Substitutions in a minibinder against a GRAM domain-containing protein

The target is a GRAM domain-containing protein from Actinomycetes, possibly a single domain of it.

Target sequence: MKQPKTQLGAGETLLERWGANRTQSDQRAVGGHLYLTDQRLLFEPHRFDASLSGRGASVLLHDITDVVRVPRDLKHFFGGGLRARLGVVTARGTHLFVVNDLAGKARRILEERDRSRSSG

Starting binder sequence: DESKEEDKEILKKALKKMAKILKKKYGMPPEEIKTILEIVEYAFLNNYFFTFNFYYDKDNKLYVYVRVYEN

Co-folded model of the target and the binder:
Amino acid sequence: MKQPKTQLGAGETLLERWGANRTQSDQRAVGGHLYLTDQRLLFEPHRFDASLSGRGASVLLHDITDVVRVPRDLKHFFGGGLRARLGVVTARGTHLFVVNDLAGKARRILEERDRSRSSG
Amino acid sequence: DESKEEDKEILKKALKKMAKILKKKYGMPPEEIKTILEIVEYAFLNNYFFTFNFYYDKDNKLYVYVRVYEN
Repeated sequence: MKQPKTQLGAGETLLERWGANRTQSDQRAVGGHLYLTDQRLLFEPHRFDASLSGRGASVLLHDITDVVRVPRDLKHFFGGGLRARLGVVTARGTHLFVVNDLAGKARRILEERDRSRSSG
Repeated sequence: DESKEEDKEILKKALKKMAKILKKKYGMPPEEIKTILEIVEYAFLNNYFFTFNFYYDKDNKLYVYVRVYEN
């Protein structure tokens, strides 16, 4: 499995790598990869997107309160709203991603969150 | 099927809004708007991901770049 450029922490294990677009603002989405580890979700923009001020994101599994399907938002299609999005809910806000197999990925993330809580 | 028909209606609404914004806010010529809409339609109907980037070069010329990410 191709590794993220971001250095993983000690003992952190990479589990999944998914192509994804992350909503950065209502009128901007950023292409990249969403990595699931045994500790967090990590979004890395593609090199091109990063050169245009695309930003990464890191969300600890422990901080995820829910993972939901967010319906299309045609008011904000430049931000990725033309598709339903994966919503990773935290106390500080919701991260939005366009991904394939949204329901399966939501379930996978919640399973890893629950696994991390039981081990810990 | 019915999910494809719903997607076509959503796409039709979105393309109309895109054309209006590209014309009014960004002042794009009709041929460039048509090209953008065709790329978006292609990407959406094939379930590809896509993003938009808007930037002005040193001569204040607008570029709208649509990236399509194929599975």

All structures and binding outcomes described here are computed predictions, not measurements.

Step 1. With I21Y, predicted binding improves over the starting design. Ile21, in the binder's first helix, packs against only Phe77 of the target. Tyr21 keeps that contact and also reaches target Phe78 and Gln27, while binder Leu22 settles against Phe78. The larger ring probably covers this aromatic patch more fully, outweighing hydrogen bonds lost at binder Tyr48 and Tyr69. This variant becomes the current lead.

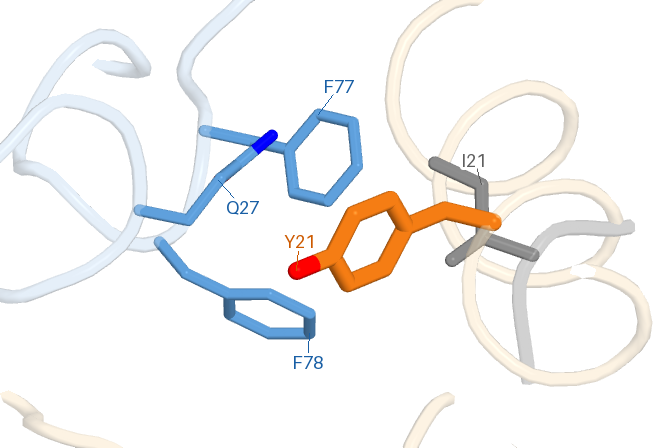
I21Y beside target Gln27, Phe77 and Phe78, with the old side chain in gray, the new one in orange and target residues in blue. Dashes in these pictures mark polar contacts in a single prediction; some don't hold up in repeat predictions, and the text doesn't count them.

Step 2. Next to the current lead, the T51H variant is predicted to bind better. Thr51, in the binder's first strand, rests on target Ala29. His51 retains this contact and hydrogen-bonds to target Asn21, Asp49 and the Gly31 backbone. Imidazole can both donate and accept hydrogen bonds, which plausibly suits this polar patch. Binder Asn53 also gains a hydrogen bond to target Asp49, although binder Arg67 loses its salt bridge there. T51H is carried forward.

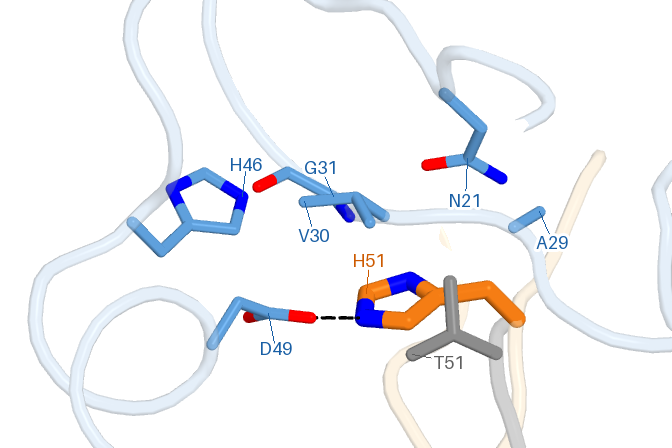
T51H among target Asn21, Ala29, Gly31 and Asp49.

Step 3. Modelled engagement of the target wanes with N71D. The binder's last residue hydrogen-bonds to target Asn100 as either asparagine or aspartate, and Asp71 also packs against it. Elsewhere, binder His51 gains contact with target Val30 and binder Tyr69 loses target Asn21. These small shifts do not clearly explain the decline, and Asn71 stays.

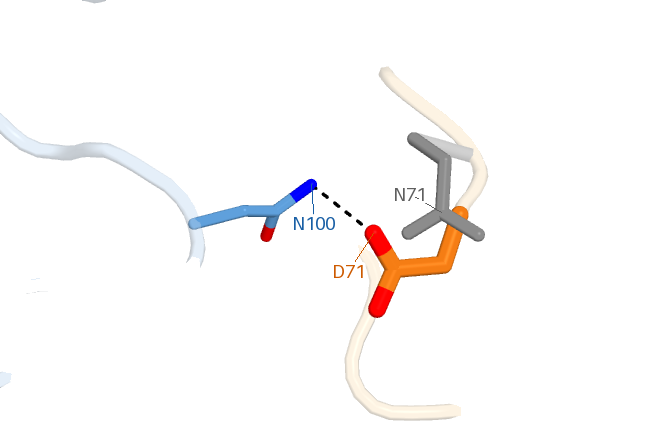
N71D beside target Asn100.

Step 4. The F54Q substitution sharply reduces predicted affinity. Phe54, in the binder's first strand, packs against target Phe78, whereas Gln54 makes no lasting contact. Binder Phe49 and His51 also lose interactions with target Asn21. A flexible amide appears to be a poor replacement for a ring on this hydrophobic surface, so the current lead stands.

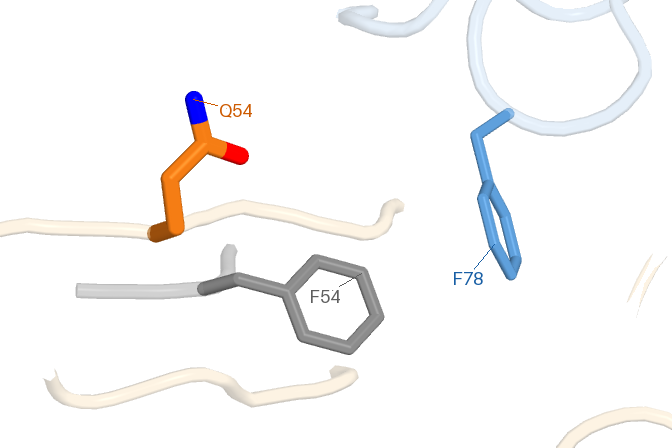
F54Q near target Phe78.

Step 5. With A14D, predicted binding suffers badly. Ala14, in the binder's first helix, only grazes target Leu74 and Leu82. The variant yields no reliable bound structure, so its contacts cannot be read. A carboxylate may be costly to place beside these leucines. Ala14 is retained.

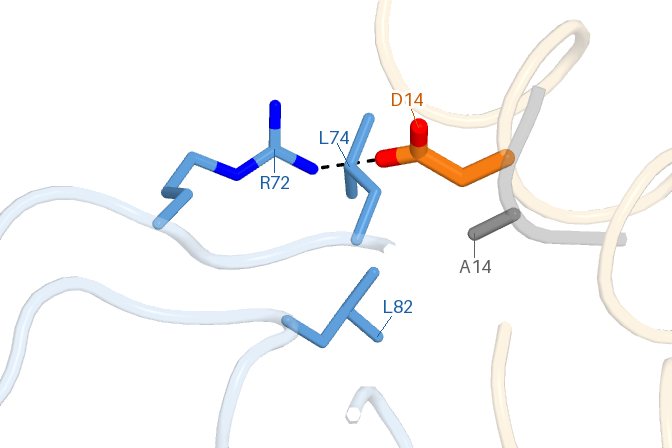
A14D near target Arg72, Leu74 and Leu82.

Step 6. Compared with the current lead, the Y65F variant is expected to bind worse. In the binder's second strand, either ring packs against target Phe48. Only the hydroxyl is removed, and the contacts offer no explanation for the loss. Tyr65 stays.

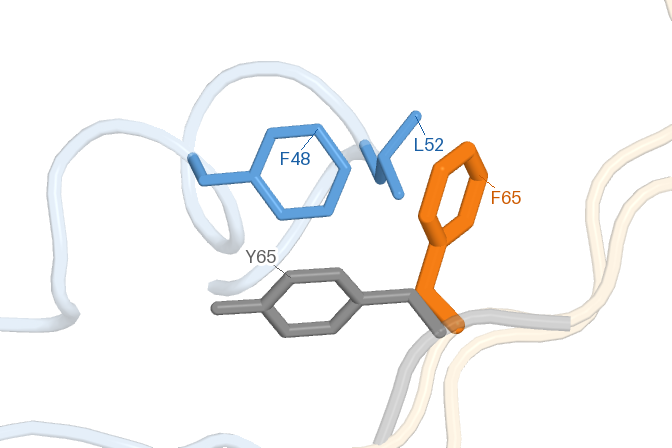
Y65F near target Phe48 and Leu52.

Step 7. Modelled engagement of the target strengthens with F49L. Phe49, in the loop before the binder's first strand, lies against target Ala20, Asn21, Val98, Val99 and Asn100. Leu49 gives up Ala20 and Asn21, keeps the rest and adds target Gly19. Binder Tyr69 also loses its hydrogen bond to target Asn21, so the gain may reflect a better fit of the smaller hydrophobic side chain rather than broader contact. F49L joins I21Y and T51H in the current lead.

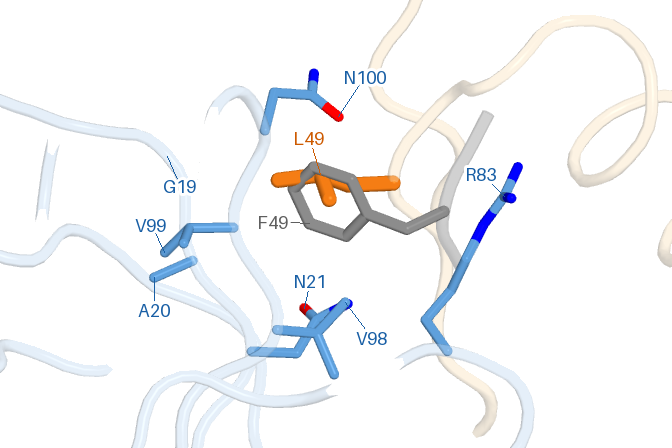
F49L among target Gly19, Ala20, Asn21, Val98, Val99 and Asn100.

Step 8. The F54P substitution greatly lowers computed affinity. Pro54 loses the packing that Phe54 makes on target Phe78, and neighbouring binder Asn53 leaves target Leu52. Proline may distort the strand, but the missing aromatic ring is what it shares with glutamine, making that the simpler explanation. The variant is set aside.

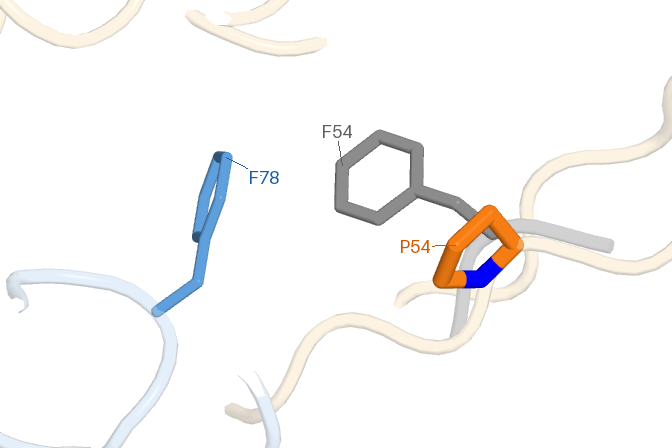
F54P near target Phe78.

Step 9. With F52Q, predicted binding suffers severely. Phe52, in the binder's first strand, also packs against target Phe78. Gln52 still touches that residue and adds a hydrogen bond to its backbone, but binder Phe44 loses its hold on target Arg83 and binder Leu49 leaves target Asn100. The new bond apparently cannot replace aromatic packing, and Phe52 remains.

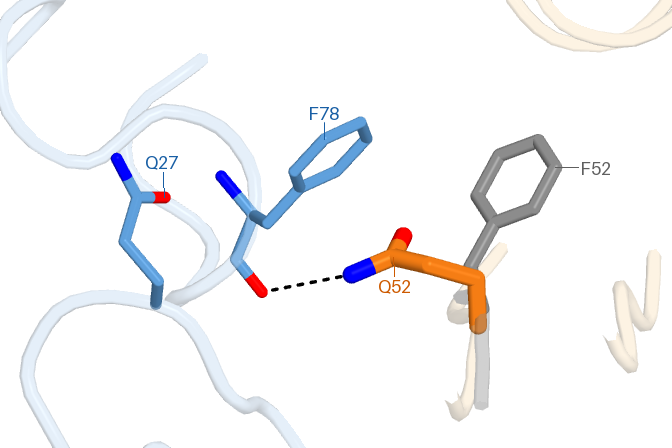
F52Q near target Gln27 and Phe78.

Step 10. Next to the current lead, the A14G variant is predicted to bind about equally well. Like alanine, Gly14 only skims target Leu74 and Leu82, while binder Tyr48 gains a backbone hydrogen bond to target Arg83. The methyl group seems to contribute little, suggesting that the trouble with aspartate lies in its added charge or bulk. The current lead keeps Ala14.

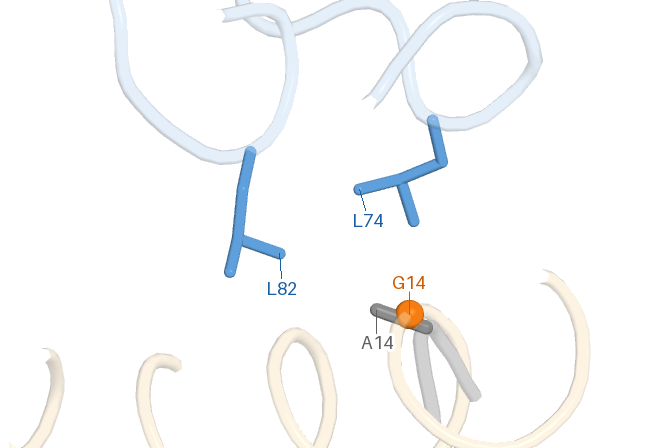
A14G near target Leu74 and Leu82.

Step 11. Modelled engagement of the target persists essentially unchanged with E9K. Neither Glu9 nor Lys9, in the binder's first helix, keeps up any contact with the target, which probably explains why reversing the charge matters so little. The substitution is not adopted.

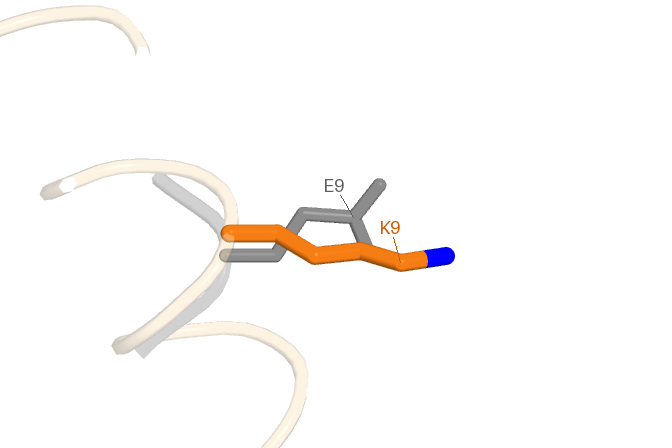
E9K, with no target residue close enough to be drawn.

Step 12. The M18P substitution reduces predicted affinity. Met18, in the binder's first helix, packs on target Phe77, and Pro18 touches both Phe77 and Phe78. Other contacts along the helix shift: binder Ala14 and Leu15 gain packing, but binder Ile10 leaves target Leu74, and binder Lys17 leaves both Leu74 and Phe77. Proline cannot donate a helical backbone hydrogen bond and likely disturbs how the helix sits. Met18 stays.

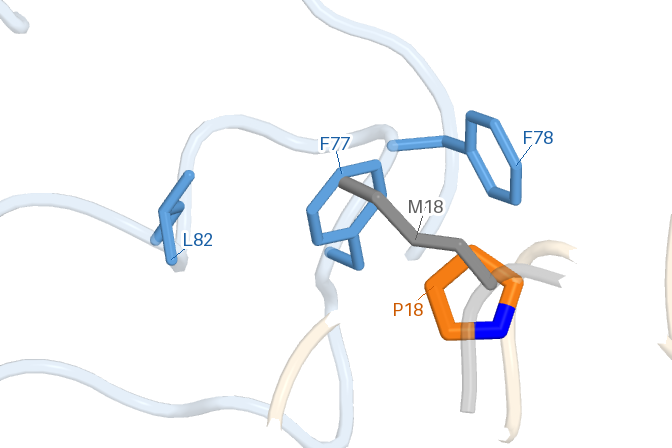
M18P near target Phe77, Phe78 and Leu82.

Step 13. With L49E, predicted binding deteriorates sharply. Binder Leu49 packs against target Gly19, Val98, Val99 and Asn100, of which Glu49 keeps only Val98. Binder Phe44 also loses its backbone hydrogen bond to target Arg83. Since phenylalanine and leucine both fare much better, this site seems to need a nonpolar side chain. Leu49 is retained.

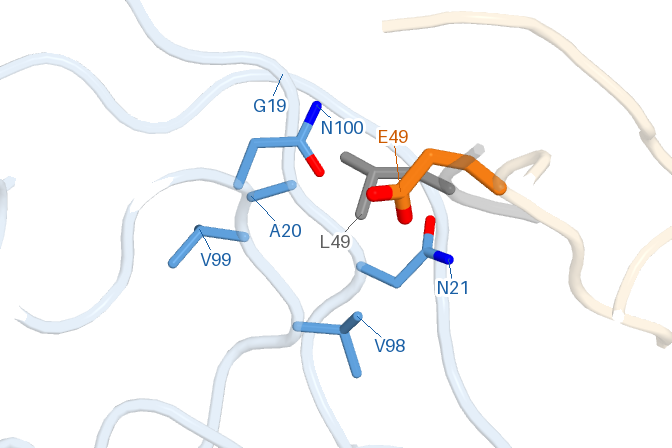
L49E near target Gly19, Val98, Val99 and Asn100.

Step 14. Relative to the current lead, the F54V variant is expected to bind far worse. The complex cannot be modelled with confidence, so what becomes of the contact with target Phe78 is unknown. Valine is hydrophobic and well suited to strands, yet fares poorly like glutamine and proline. This suggests that binder position 54 needs the reach or flat face of phenylalanine, which stays.

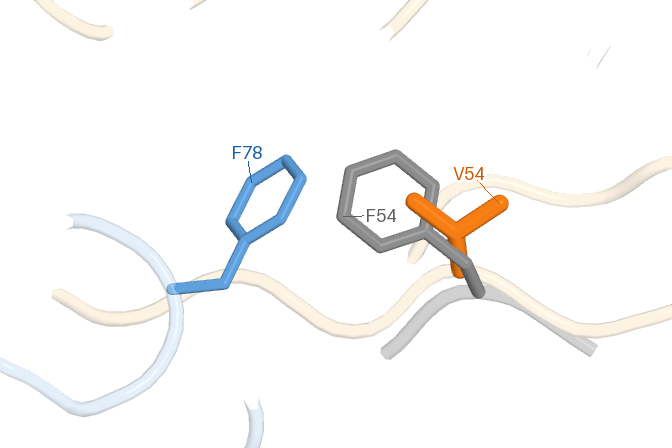
F54V near target Phe78.

Step 15. Modelled engagement of the target falls steeply with I10G. Ile10, in the binder's first helix, packs against target Arg72 and Leu74, whereas Gly10 scarcely reaches Leu74. Binder Lys17 also loses target Leu74 and Phe77. Glycine probably both removes a hydrophobic anchor and loosens the helix. The current lead is unchanged.

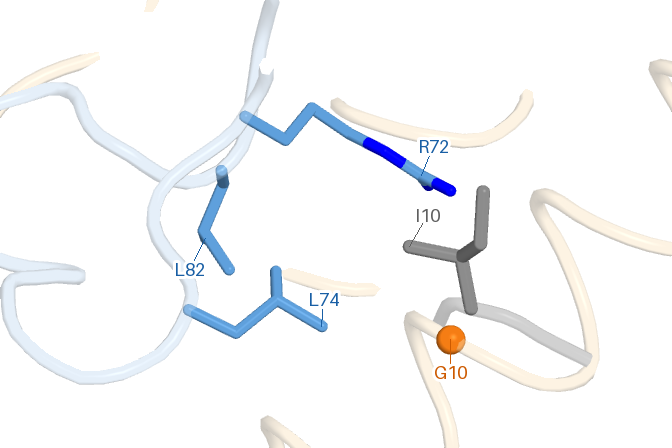
I10G near target Arg72, Leu74 and Leu82.

Step 16. The A14D substitution, now made on the lead containing Leu49, again greatly reduces predicted affinity. Where Ala14 just brushes target Leu74 and Leu82, Asp14 packs against both and forms a salt bridge with target Arg72. However, binder Asp7 loses its own salt bridge to Arg72, and binder Ile10 leaves Arg72 and Leu74. The new ion pair seems merely to replace the old one, at the cost of hydrophobic packing. Ala14 stays.

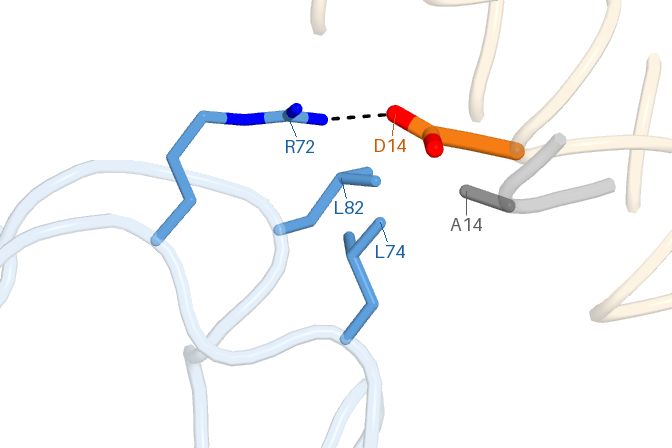
A14D alongside target Arg72, Leu74 and Leu82.

Step 17. With K13L, predicted binding is largely unaffected. Lys13, in the binder's first helix, makes only marginal contact with target Leu74, while Leu13 packs against it. The added hydrophobic contact may be too peripheral to matter, and it is not carried forward.

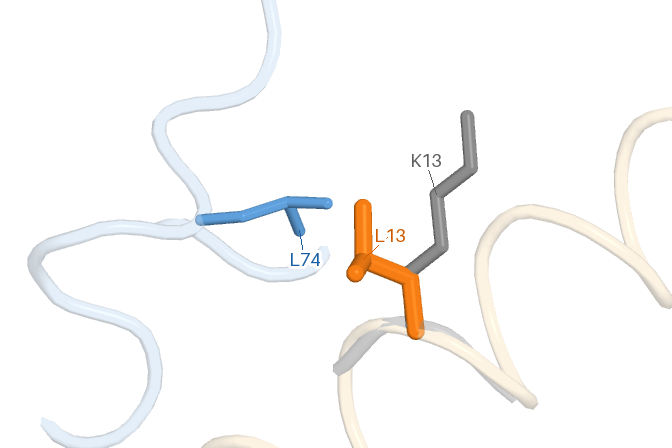
K13L beside target Leu74.

Step 18. Next to the current lead, the N53M variant is predicted to bind worse. Asn53, in the binder's first strand, hydrogen-bonds to target Asp49 and packs on target Leu52. Met53 touches both, plus target Phe48, but loses the hydrogen bond. Binder His51 also stops packing on Asp49, though binder Arg67 regains its salt bridge. The target's carboxylate probably prefers a polar neighbour here, so Asn53 remains.

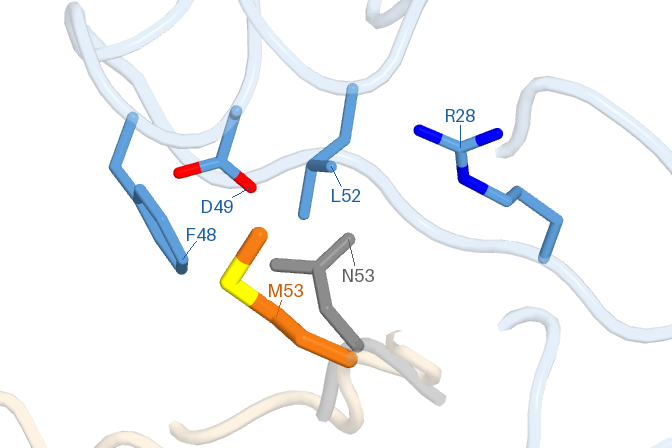
N53M near target Phe48, Asp49 and Leu52.

Step 19. Modelled engagement of the target weakens greatly with F50I. Phe50, in the binder's first strand, makes a backbone hydrogen bond to target Asn21 and packs against target Leu82. Ile50 keeps the backbone bond but appears too short to reach Leu82, and binder His51 loses its hydrogen bond to Asn21. Phe50 is retained.

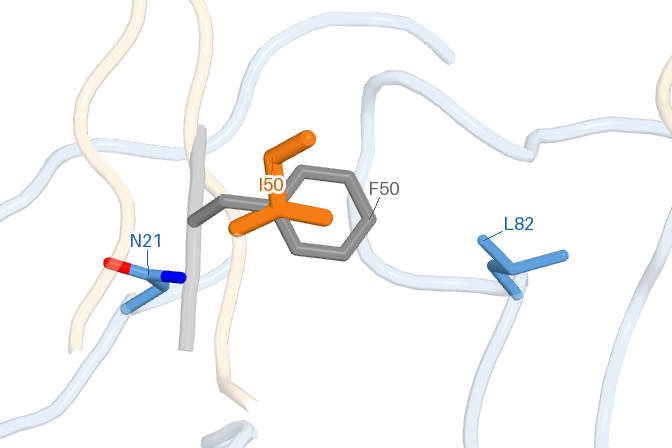
F50I near target Asn21 and Leu82.

The best design overall is the lead from step 7, carrying I21Y, T51H and F49L. It is predicted to bind far better than the starting design, and its interface is modelled with confidence.

Final binder sequence: DESKEEDKEILKKALKKMAKYLKKKYGMPPEEIKTILEIVEYAFLNNYLFHFNFYYDKDNKLYVYVRVYEN

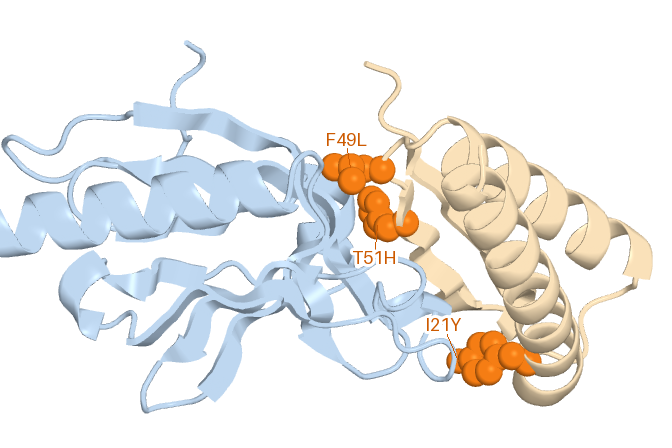
The whole final complex, with the target in pale blue, the binder in pale orange and the side chains that differ from the start as orange spheres.

The predictions favor a binder that covers the target's hydrophobic patch with large side chains: Tyr21 against target Phe77 and Phe78, Phe52 and Phe54 against target Phe78, Phe50 against target Leu82, and Ile10 against target Leu74 and Arg72. At binder position 49, facing target Val98 and Val99, they prefer leucine to phenylalanine. Around target Asn21 and Asp49 they favor hydrogen-bonding side chains, with histidine at binder position 51 and asparagine at 53. Binder Tyr65 and Asn71 are also preferred over the replacements tried, for unclear reasons, while positions 9 and 13 tolerate the changes made.

The predictions disfavor acidic residues at binder positions 14 and 49, smaller or polar replacements for the first strand's phenylalanines, glycine at position 10 and proline at position 18. Position 14 appears best kept small and uncharged. A new hydrogen bond or salt bridge is not expected to help when it costs the hydrophobic packing around it.